Q: How does a small protein grip a site where exposed hydrophobic side chains lie among charged ones? That is the problem posed by this family 28 glycosyl transferase from Nocardioidaceae, and the binder is a 91-residue minibinder.

Target: MSPPLVAVLVGTDHHRFDRLVAWAADLQYRGVFRLHVQHGATPLPPAVPGSAMLGPGALADLLDRADAVVTHAGPGTIMDAREHGHTPIVVPRDPALGEHVDDHQLRFARFLARSGTVVTAYDAAELRARLDLAVLLGHPLPVHRAPSPTLARFEALVEDLVHR

Starting binder: MEEILEKYISKLKKVKEKLPPELLDKILYKSLRFARFMESINLSEEERKEMYYFVFVGLGKHIDEIEKAKNKEELEKKIKEFVKFIEEVFD

Predicted starting complex, target first:
């Protein structure tokens, strides 16, 4: 049986996220996981499979095939993962390490983790533990719900804005 | 929460003629997608309000700068800053 496939989504921000890529690469070198890394501006180490950018179709295909998803704390990538049935493992970018301009990824990750929307990892050991559990348990299917009154109001505001 | 969204749309209306049409379409698409996501997950009202505040008040500040632009050169600069923020906040 081949190792589980892990999608690693670094984001397209111009700041490098070498820390996440290095953690993931170590796990592949050890033979524990297979990777596909969407790496943006972050160079990949030798023999680590990836693409700098993924179009919507390629990203959807990757997320459908993946056994687990690791991502930065970007709302777009988190939404993509969840729409494909994953509870993503989120490693937020840290401005103290030069990975982002401010701490909003750290704050966003904390809020989402409280609801179980994501799980967080703040070091390599945590990342490994989160991945082991995600592969073992699988990922739940999304539950469809009726639109909220807030969303309906916002949709109406947007429609009114574009109407002449 | 609705007040935050109403203020954001009101500010965007003020500058929509100054924005490239494709940028307006992009920000509206991303805004709706984010709102759909936030309403689909189990968050407290306080948590949801904080997330809406962070995103839409942040966008609103850039929109205010676009509204205040005095000339074409300044307008182009503020639009570039807005695009950069959109890419960061919705990445």

A: It has to cover the greasy surfaces while giving nearby charges a partner or access to water. Here, binder helices 1 and 2 meet the target helix bearing Phe154 and Leu161, helix 3 faces target Phe108 and Phe111, and the binder's tail reaches target Gly76. All structures and outcomes here are computed predictions, not measurements.

Q: The starting binder is the current lead, and every change is to the binder. Round 1 is p.Glu88Val, in helix 4, where the glutamate sits near a like charge, target Asp13. What's it likely to do to binding?

A: Likely nothing, so the lead stays. Valine only grazes target Asp13, His100 and His104. Any repulsion it relieves seems to matter little.

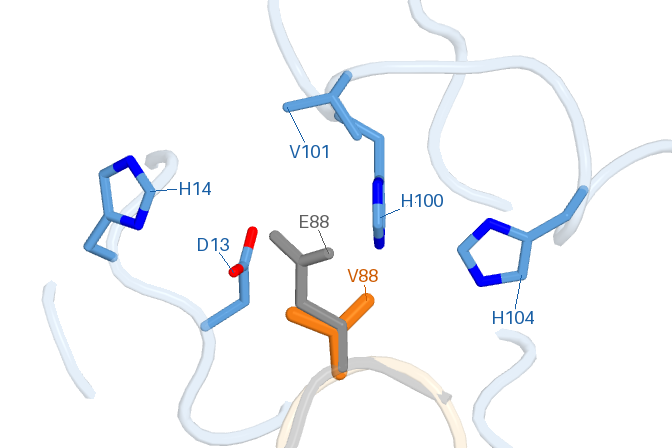
Position 88 with p.Glu88Val near target Asp13, His100 and His104, showing the old side chain in gray, the new in orange and target residues in blue. Here and below, any dashes link polar atoms that lie close in one sampled model; only those that persist from model to model count as bonds in the text.

Q: Round 2 combines p.Arg33Tyr, p.Glu39Thr and p.Glu88Asn. In helix 2, Arg33 touches target Met79 and forms salt bridges with Asp80 and Glu83, while Glu39 hydrogen-bonds to target Ser148. Glu88 is still near target Asp13. Does predicted binding retain, exceed or fall short of the lead's level?

A: It falls far short. Tyr33 hydrogen-bonds to target Asp80 but cannot form salt bridges, Thr39 loses its hydrogen bond, and Asn88 gains one to target His100. The binder's tail also loses backbone bonds to target Gly76 and Thr77. Lost charge pairing may contribute, but no change is isolated.

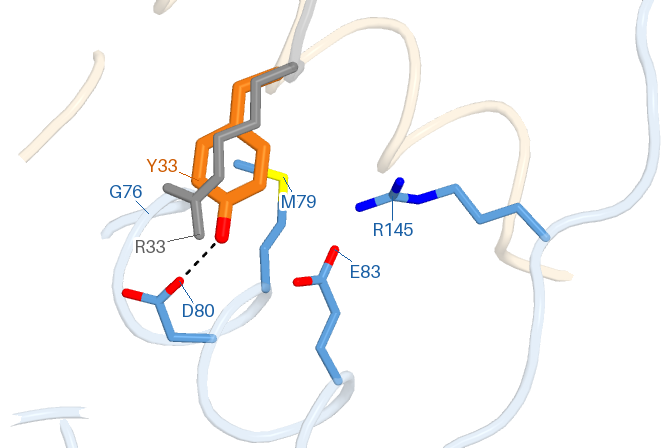
The p.Arg33Tyr site with target Met79, Asp80 and Glu83.

Q: Round 3 is p.Met51Ser, in helix 3, where methionine rests against target Phe108 and Phe111. Should it be considered a gain-of-binding variant?

A: Yes, it gains predicted binding and becomes the current lead. Serine hardly reaches either ring, but binder Met38 now meets target Phe108. Perhaps the smaller side chain makes room for its neighbor to settle there.

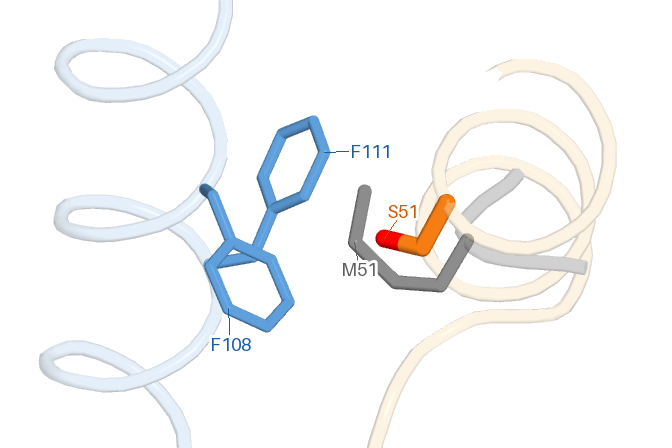
The p.Met51Ser change beside target Phe108 and Phe111.

Q: Round 4 is p.Phe37Leu, in helix 2. The ring touches target Met79, Arg82, Leu112 and Thr117. Is this an upgrade over the current lead?

A: No, it's a large predicted downgrade. Leucine keeps only target Met79, and binder Met38 loses target Phe108. Leucine is also hydrophobic, but apparently lacks the ring's reach toward target Leu112 and Thr117.

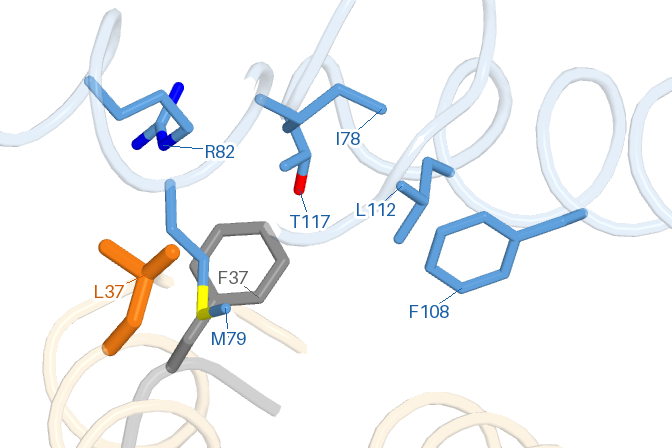
The p.Phe37Leu change amid target Met79, Arg82, Leu112 and Thr117.

Q: Round 5 brings p.Ile9Ala, p.Phe37Tyr and p.Glu47Leu. Ile9, in helix 1, contacts target Phe154, Leu157 and Leu161, and Phe37 sits as just described. Glu47, in helix 3, touches target Phe111 and pairs with Arg114. What's the likely effect on binding?

A: It likely diminishes it greatly. The binder has no reliable modelled placement, so new contacts can't be read. Lost hydrophobic bulk, a buried hydroxyl or a missing salt bridge could each be responsible.

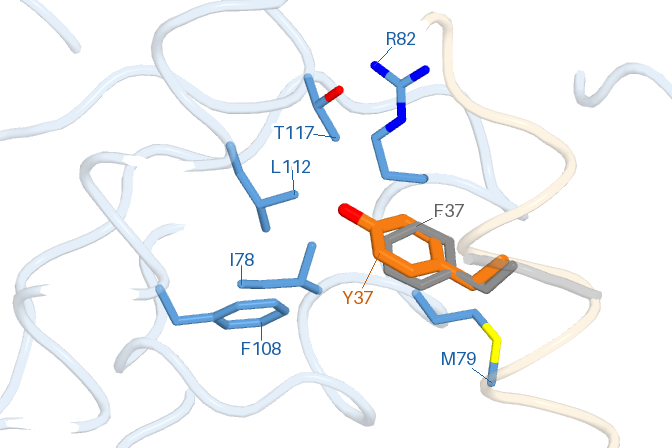
The p.Phe37Tyr site with target Met79, Leu112 and Thr117.

Q: Round 6 has p.Lys13Leu, p.Leu32Ala and p.Phe34Leu. Lys13, in helix 1, pairs with target Asp160. In helix 2, Leu32 lies against target Phe154, Glu155 and Val158, and Phe34 against Pro75. Does the variant match, beat or trail the lead?

A: It trails far behind in predicted binding. Leu13 trades the salt bridge for contact with target Leu157, Ala32 keeps only target Phe154, and Leu34 moves to target Met79. Binder Tyr8 and Ile9 also lose contacts, suggesting that together the changes loosen the hydrophobic fit.

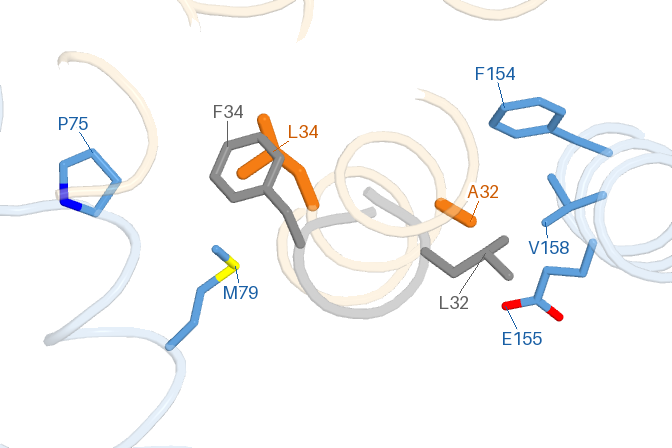
The p.Leu32Ala and p.Phe34Leu changes with target Pro75, Met79, Phe154 and Val158.

Q: Round 7 is p.Ile41Lys, in the loop after helix 2, where isoleucine leans on target Thr117. Does it count as a gain of binding?

A: No, it loses heavily in the prediction, and the binder's position becomes uncertain. No contacts are available to explain this, but a charge may be costly in a nonpolar spot near target Arg82 and Arg145.

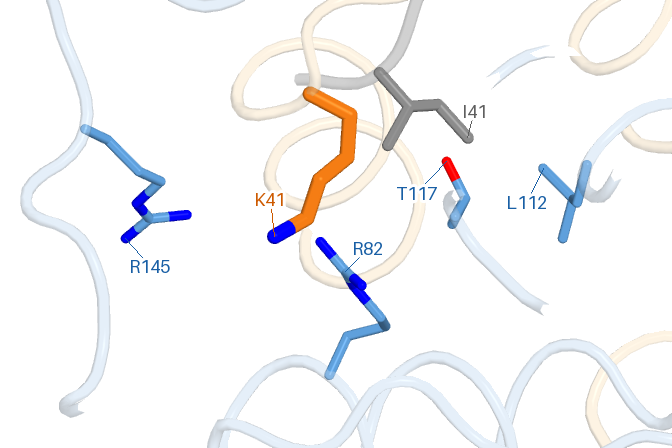
The p.Ile41Lys change near target Arg82, Leu112, Thr117 and Arg145.

Q: Round 8 is p.Met38Tyr, in helix 2, where methionine touches target Phe108. Is that an upgrade?

A: No, it's a steep downgrade in expected binding. Tyrosine still meets target Phe108, but binder Glu39 loses its packing against target Ser148 and Thr150, and binder Glu50 loses a salt bridge to target Arg107. A rigid ring may fit poorly where a flexible chain can adapt.

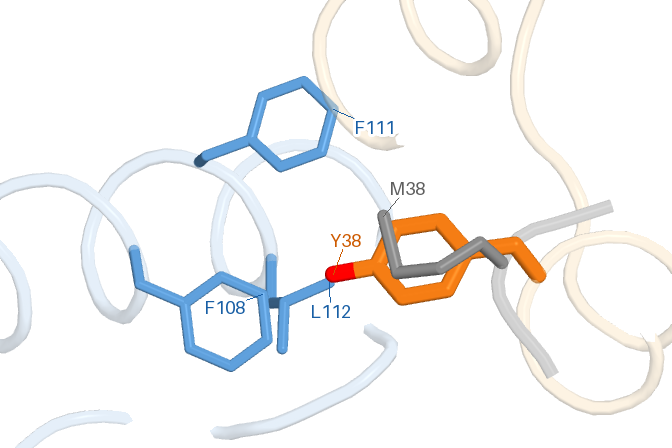
The p.Met38Tyr change beside target Phe108, Phe111 and Leu112.

Q: Round 9 is p.Glu2Leu, at the start of helix 1, where glutamate touches target Thr150. What's it likely to do to binding?

A: Likely nothing, and it isn't kept. Leucine touches target Arg153 instead, apparently an even trade at the edge of the interface.

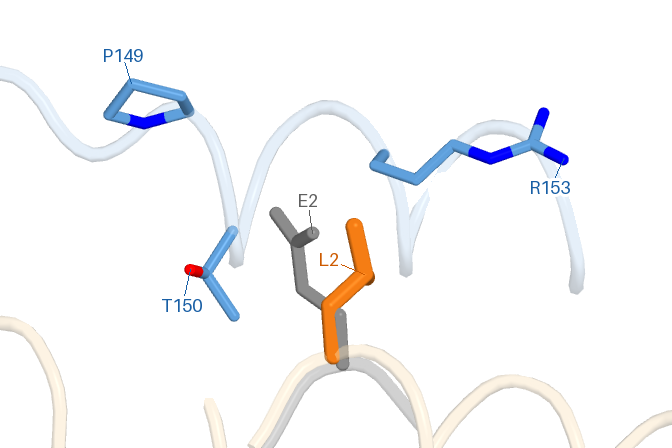
The p.Glu2Leu change near target Thr150 and Arg153.

Q: Round 10 joins p.Glu6Arg, p.Glu39Asp and p.Glu88Leu. Glu6, in helix 1, pairs with target Arg153 and touches Leu157. Glu39 bonds to target Ser148 and touches Thr150 and Leu151, while Glu88 neighbors target Asp13. Is the lead's binding retained, exceeded or not reached?

A: Predicted binding falls short. Arg6 loses the salt bridge, although binder Glu2 now pairs with target Arg153. Asp39 still bonds to target Ser148 but no longer reaches Thr150, and Leu88 finds no lasting partner. The charge reversal is a plausible cause, but isn't tested alone.

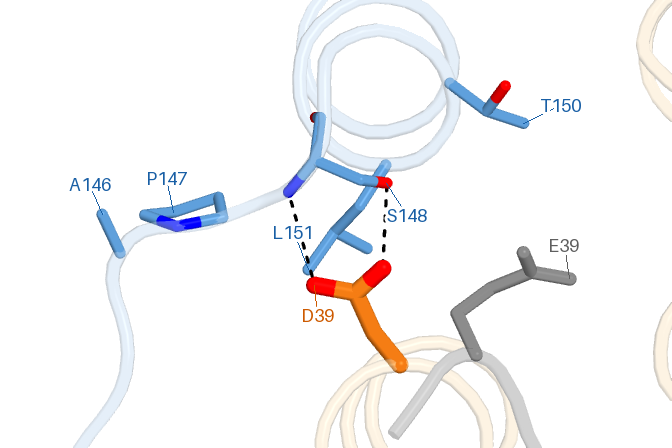
The p.Glu39Asp site with target Ser148, Thr150 and Leu151.

Q: Round 11 is p.Phe54Tyr, in helix 3, where the ring lies against target His104. Should it be considered a gain-of-binding variant?

A: Yes, it gains modelled binding and becomes the current lead, with Ser51 retained. Tyrosine keeps target His104 while adding packing and a hydrogen bond to target Asp102. The hydroxyl probably helps because it finds an acceptor without sacrificing the ring's contact.

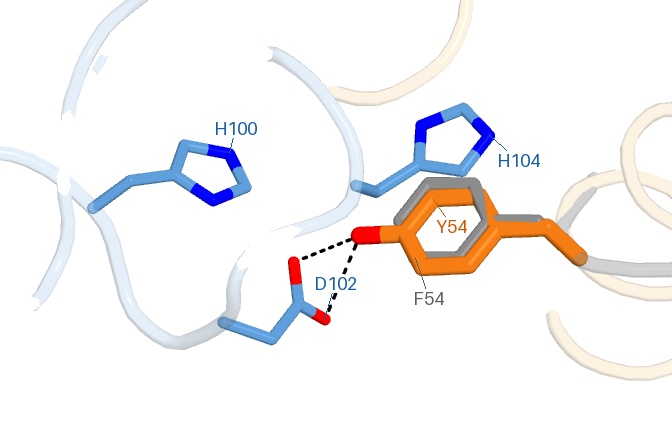
The p.Phe54Tyr change with target Asp102 and His104.

Q: Round 12 is p.Lys13Arg. The lysine pairs with target Asp160 and touches Leu161. Is this an upgrade over the current lead?

A: No, it's predicted to be a sideways move, and lysine stays. Arginine preserves those interactions but approaches the like-charged target Arg164. Binder Leu28 gains contact with target Leu161 as binder Lys16 and Leu24 lose it. Either positive side chain seems adequate.

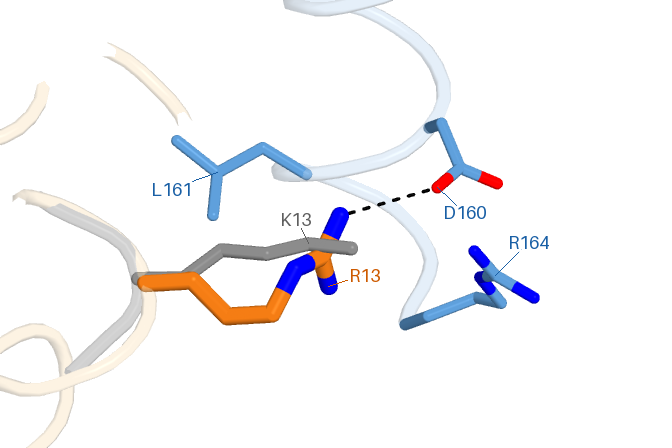
The p.Lys13Arg change with target Asp160, Leu161 and Arg164.

Q: Round 13 is p.Arg36Asp, in helix 2, where arginine touches target Leu151 and pairs with Glu155. What's the likely effect on binding?

A: Likely none, so the lead stands. Aspartate keeps target Leu151 and forms a salt bridge with target Arg145 instead. Having a partner of each sign nearby probably makes the reversal tolerable.

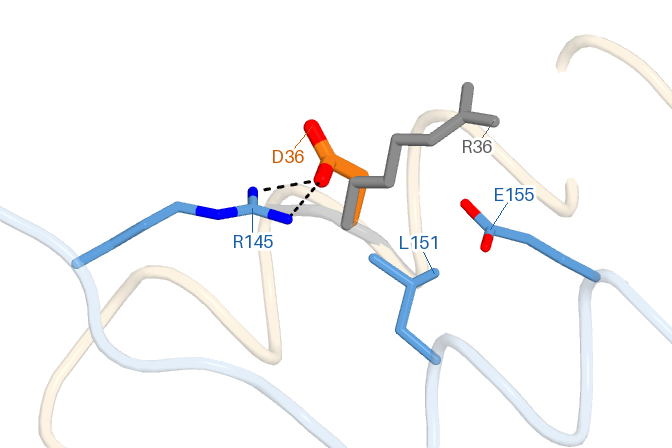
The p.Arg36Asp change with target Arg145, Leu151 and Glu155.

Q: Round 14 combines p.Tyr8Leu, p.Leu24Ser and p.Phe37Leu. Tyr8, in helix 1, touches target Phe154, and Leu24, in helix 2, touches target Leu161. Phe37 contacts target Met79, Leu112 and Thr117. Does the variant match, beat or trail the lead?

A: It trails by a wide predicted margin. Leu8 and Ser24 make no consistent target contact, and binder Lys13 loses its salt bridge. Leu37 meets target Pro75, Ile78, Met79 and Phe108 but again misses Leu112 and Thr117. That change was costly alone, so the cost of the others is unclear.

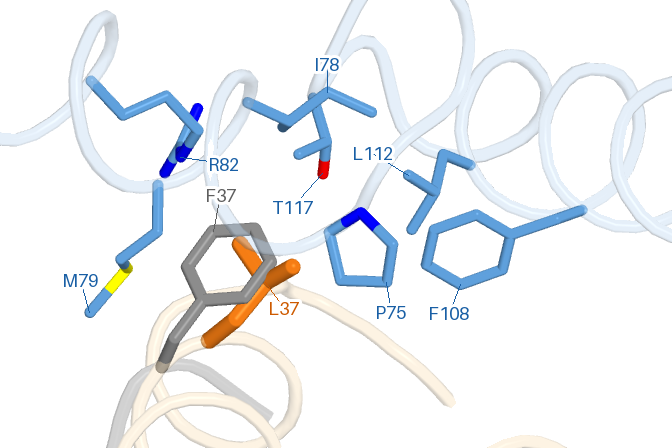
The p.Phe37Leu site with target Pro75, Ile78, Met79, Phe108, Leu112 and Thr117.

Q: Round 15 has p.Met38Phe, p.Phe56His and p.Phe90Leu. Met38 touches target Phe108, and Phe56, in helix 3, touches target Phe154. Phe90, in helix 4, makes a backbone hydrogen bond with target Gly76. Is this a gain-of-binding variant?

A: No, it loses much of its predicted binding. Phe38 keeps target Phe108, but His56 only brushes target Phe154, and Leu90 loses the backbone bond. The result fits a poor tolerance for rings at 38, though the other changes could also explain it.

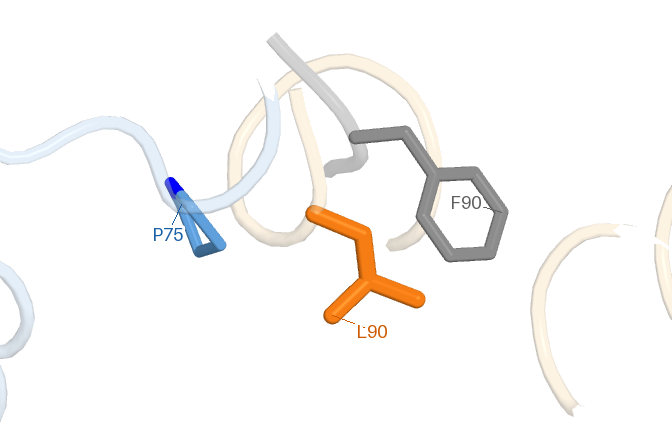
The p.Phe90Leu site beside target Pro75.

Q: Round 16 is p.Glu2Ala. In the current lead, this glutamate touches target Thr150 and Arg153. Is it an upgrade?

A: No, it's a sideways move in the prediction and isn't kept. Alanine makes no persistent target contact. With leucine also neutral, this position seems to contribute little.

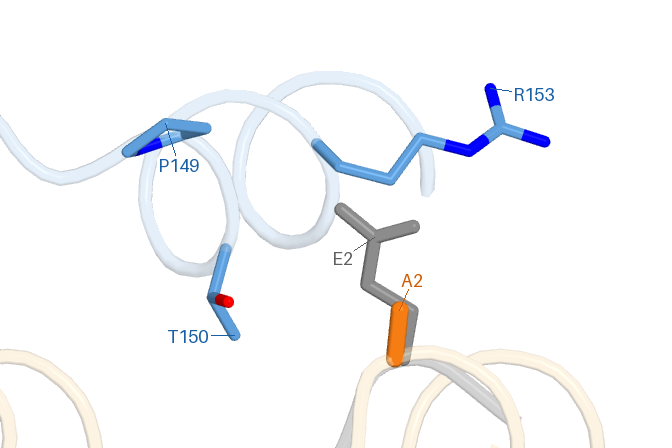
The p.Glu2Ala change near target Thr150 and Arg153.

Q: Round 17 brings p.Phe34Tyr, p.Ser44Thr and p.Lys84Phe. Phe34 rests on target Pro75, Ser44 lies in a loop without a regular partner, and Lys84, in helix 4, grazes target His14. What are they likely to do to binding?

A: Likely enhance it, and all three enter the current lead. Tyr34 keeps target Pro75, Thr44 brushes target Arg114, and Phe84 settles against target His14. Binder Asp91 gains a backbone hydrogen bond to target Thr77. The new ring contact is a plausible contributor, but credit can't be divided.

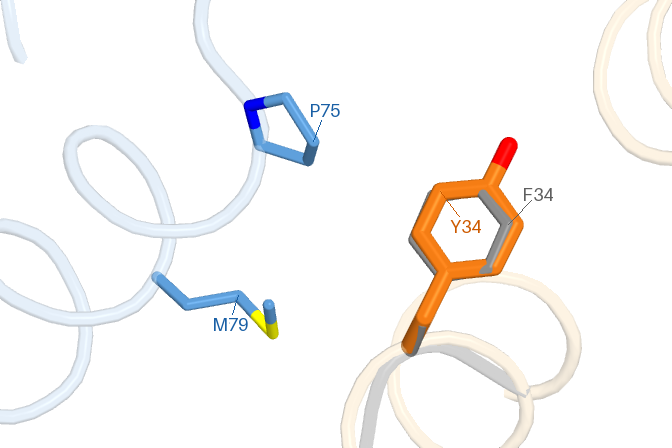
The p.Phe34Tyr site with target Pro75 and Met79.

Q: Round 18 is p.Glu17Lys, in helix 1, where glutamate forms a salt bridge with target Arg164. Does the variant retain, exceed or fall short of the lead's binding?

A: It is predicted to retain it, and the lead is unchanged. Lys17 has no stable target contact, and binder Lys13 now lies near the like-charged target Arg164. The lost bridge, involving the target's terminal residue, is probably exposed and worth little.

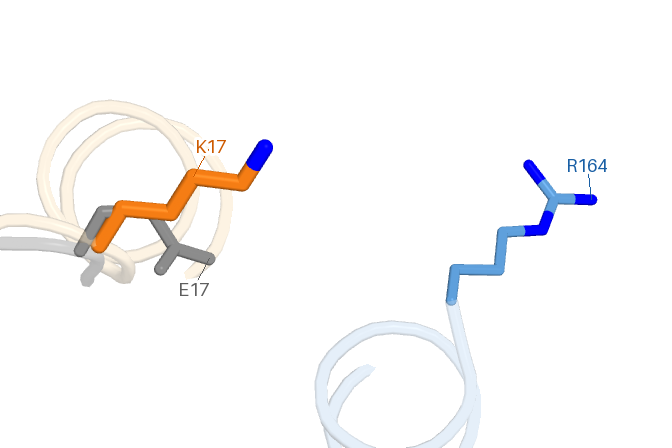
The p.Glu17Lys change near target Arg164.

Q: Which design comes out best overall?

A: The round 17 design, carrying p.Phe34Tyr, p.Ser44Thr, p.Met51Ser, p.Phe54Tyr and p.Lys84Phe. Its predicted binding is far better than the starting binder's, and its interface is modelled with confidence.

Final binder: MEEILEKYISKLKKVKEKLPPELLDKILYKSLRYARFMESINLTEEERKESYYYVFVGLGKHIDEIEKAKNKEELEKKIKEFVFFIEEVFD

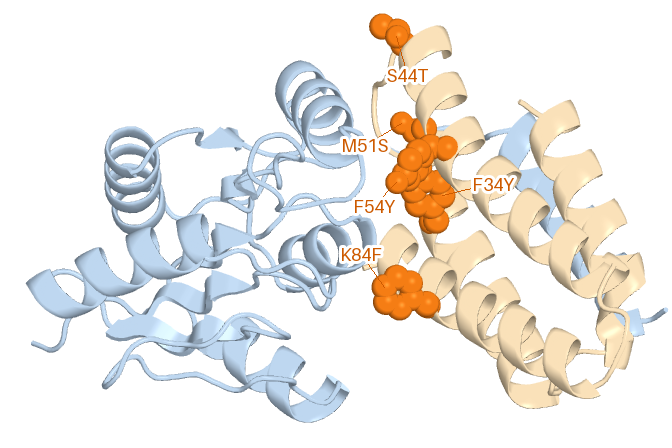
The whole final complex, with the target pale blue, the binder pale orange and side chains that differ from the start as orange spheres.

Q: What does this target want from a binder?

A: The predictions favor a broad hydrophobic face. Binder Leu5, Tyr8, Ile9, Leu12, Leu24, Leu28, Leu32 and Phe56 cover the target helix from Phe154 to Leu161, though none is varied alone. Evidence is firmer for binder Phe37 reaching target Met79, Leu112 and Thr117, flexible Met38 against target Phe108, and nonpolar Ile41 against target Thr117. A small serine at 51 is favored, as is a tyrosine at 54 bonding to target Asp102. Tyr34, Thr44 and Phe84 are supported only as a set.

Around this core, the best design keeps binder Arg33 paired with target Asp80 and Glu83, binder Glu6 with target Arg153, and a positive residue at 13 with target Asp160. Its tail holds target Gly76 and Thr77 through backbone bonds. Binder positions 2, 17, 36 and 88 tolerate the single changes tried. The predictions argue against leucine at 37, tyrosine at 38, lysine at 41, and combinations that thin the hydrophobic cover around target Phe154.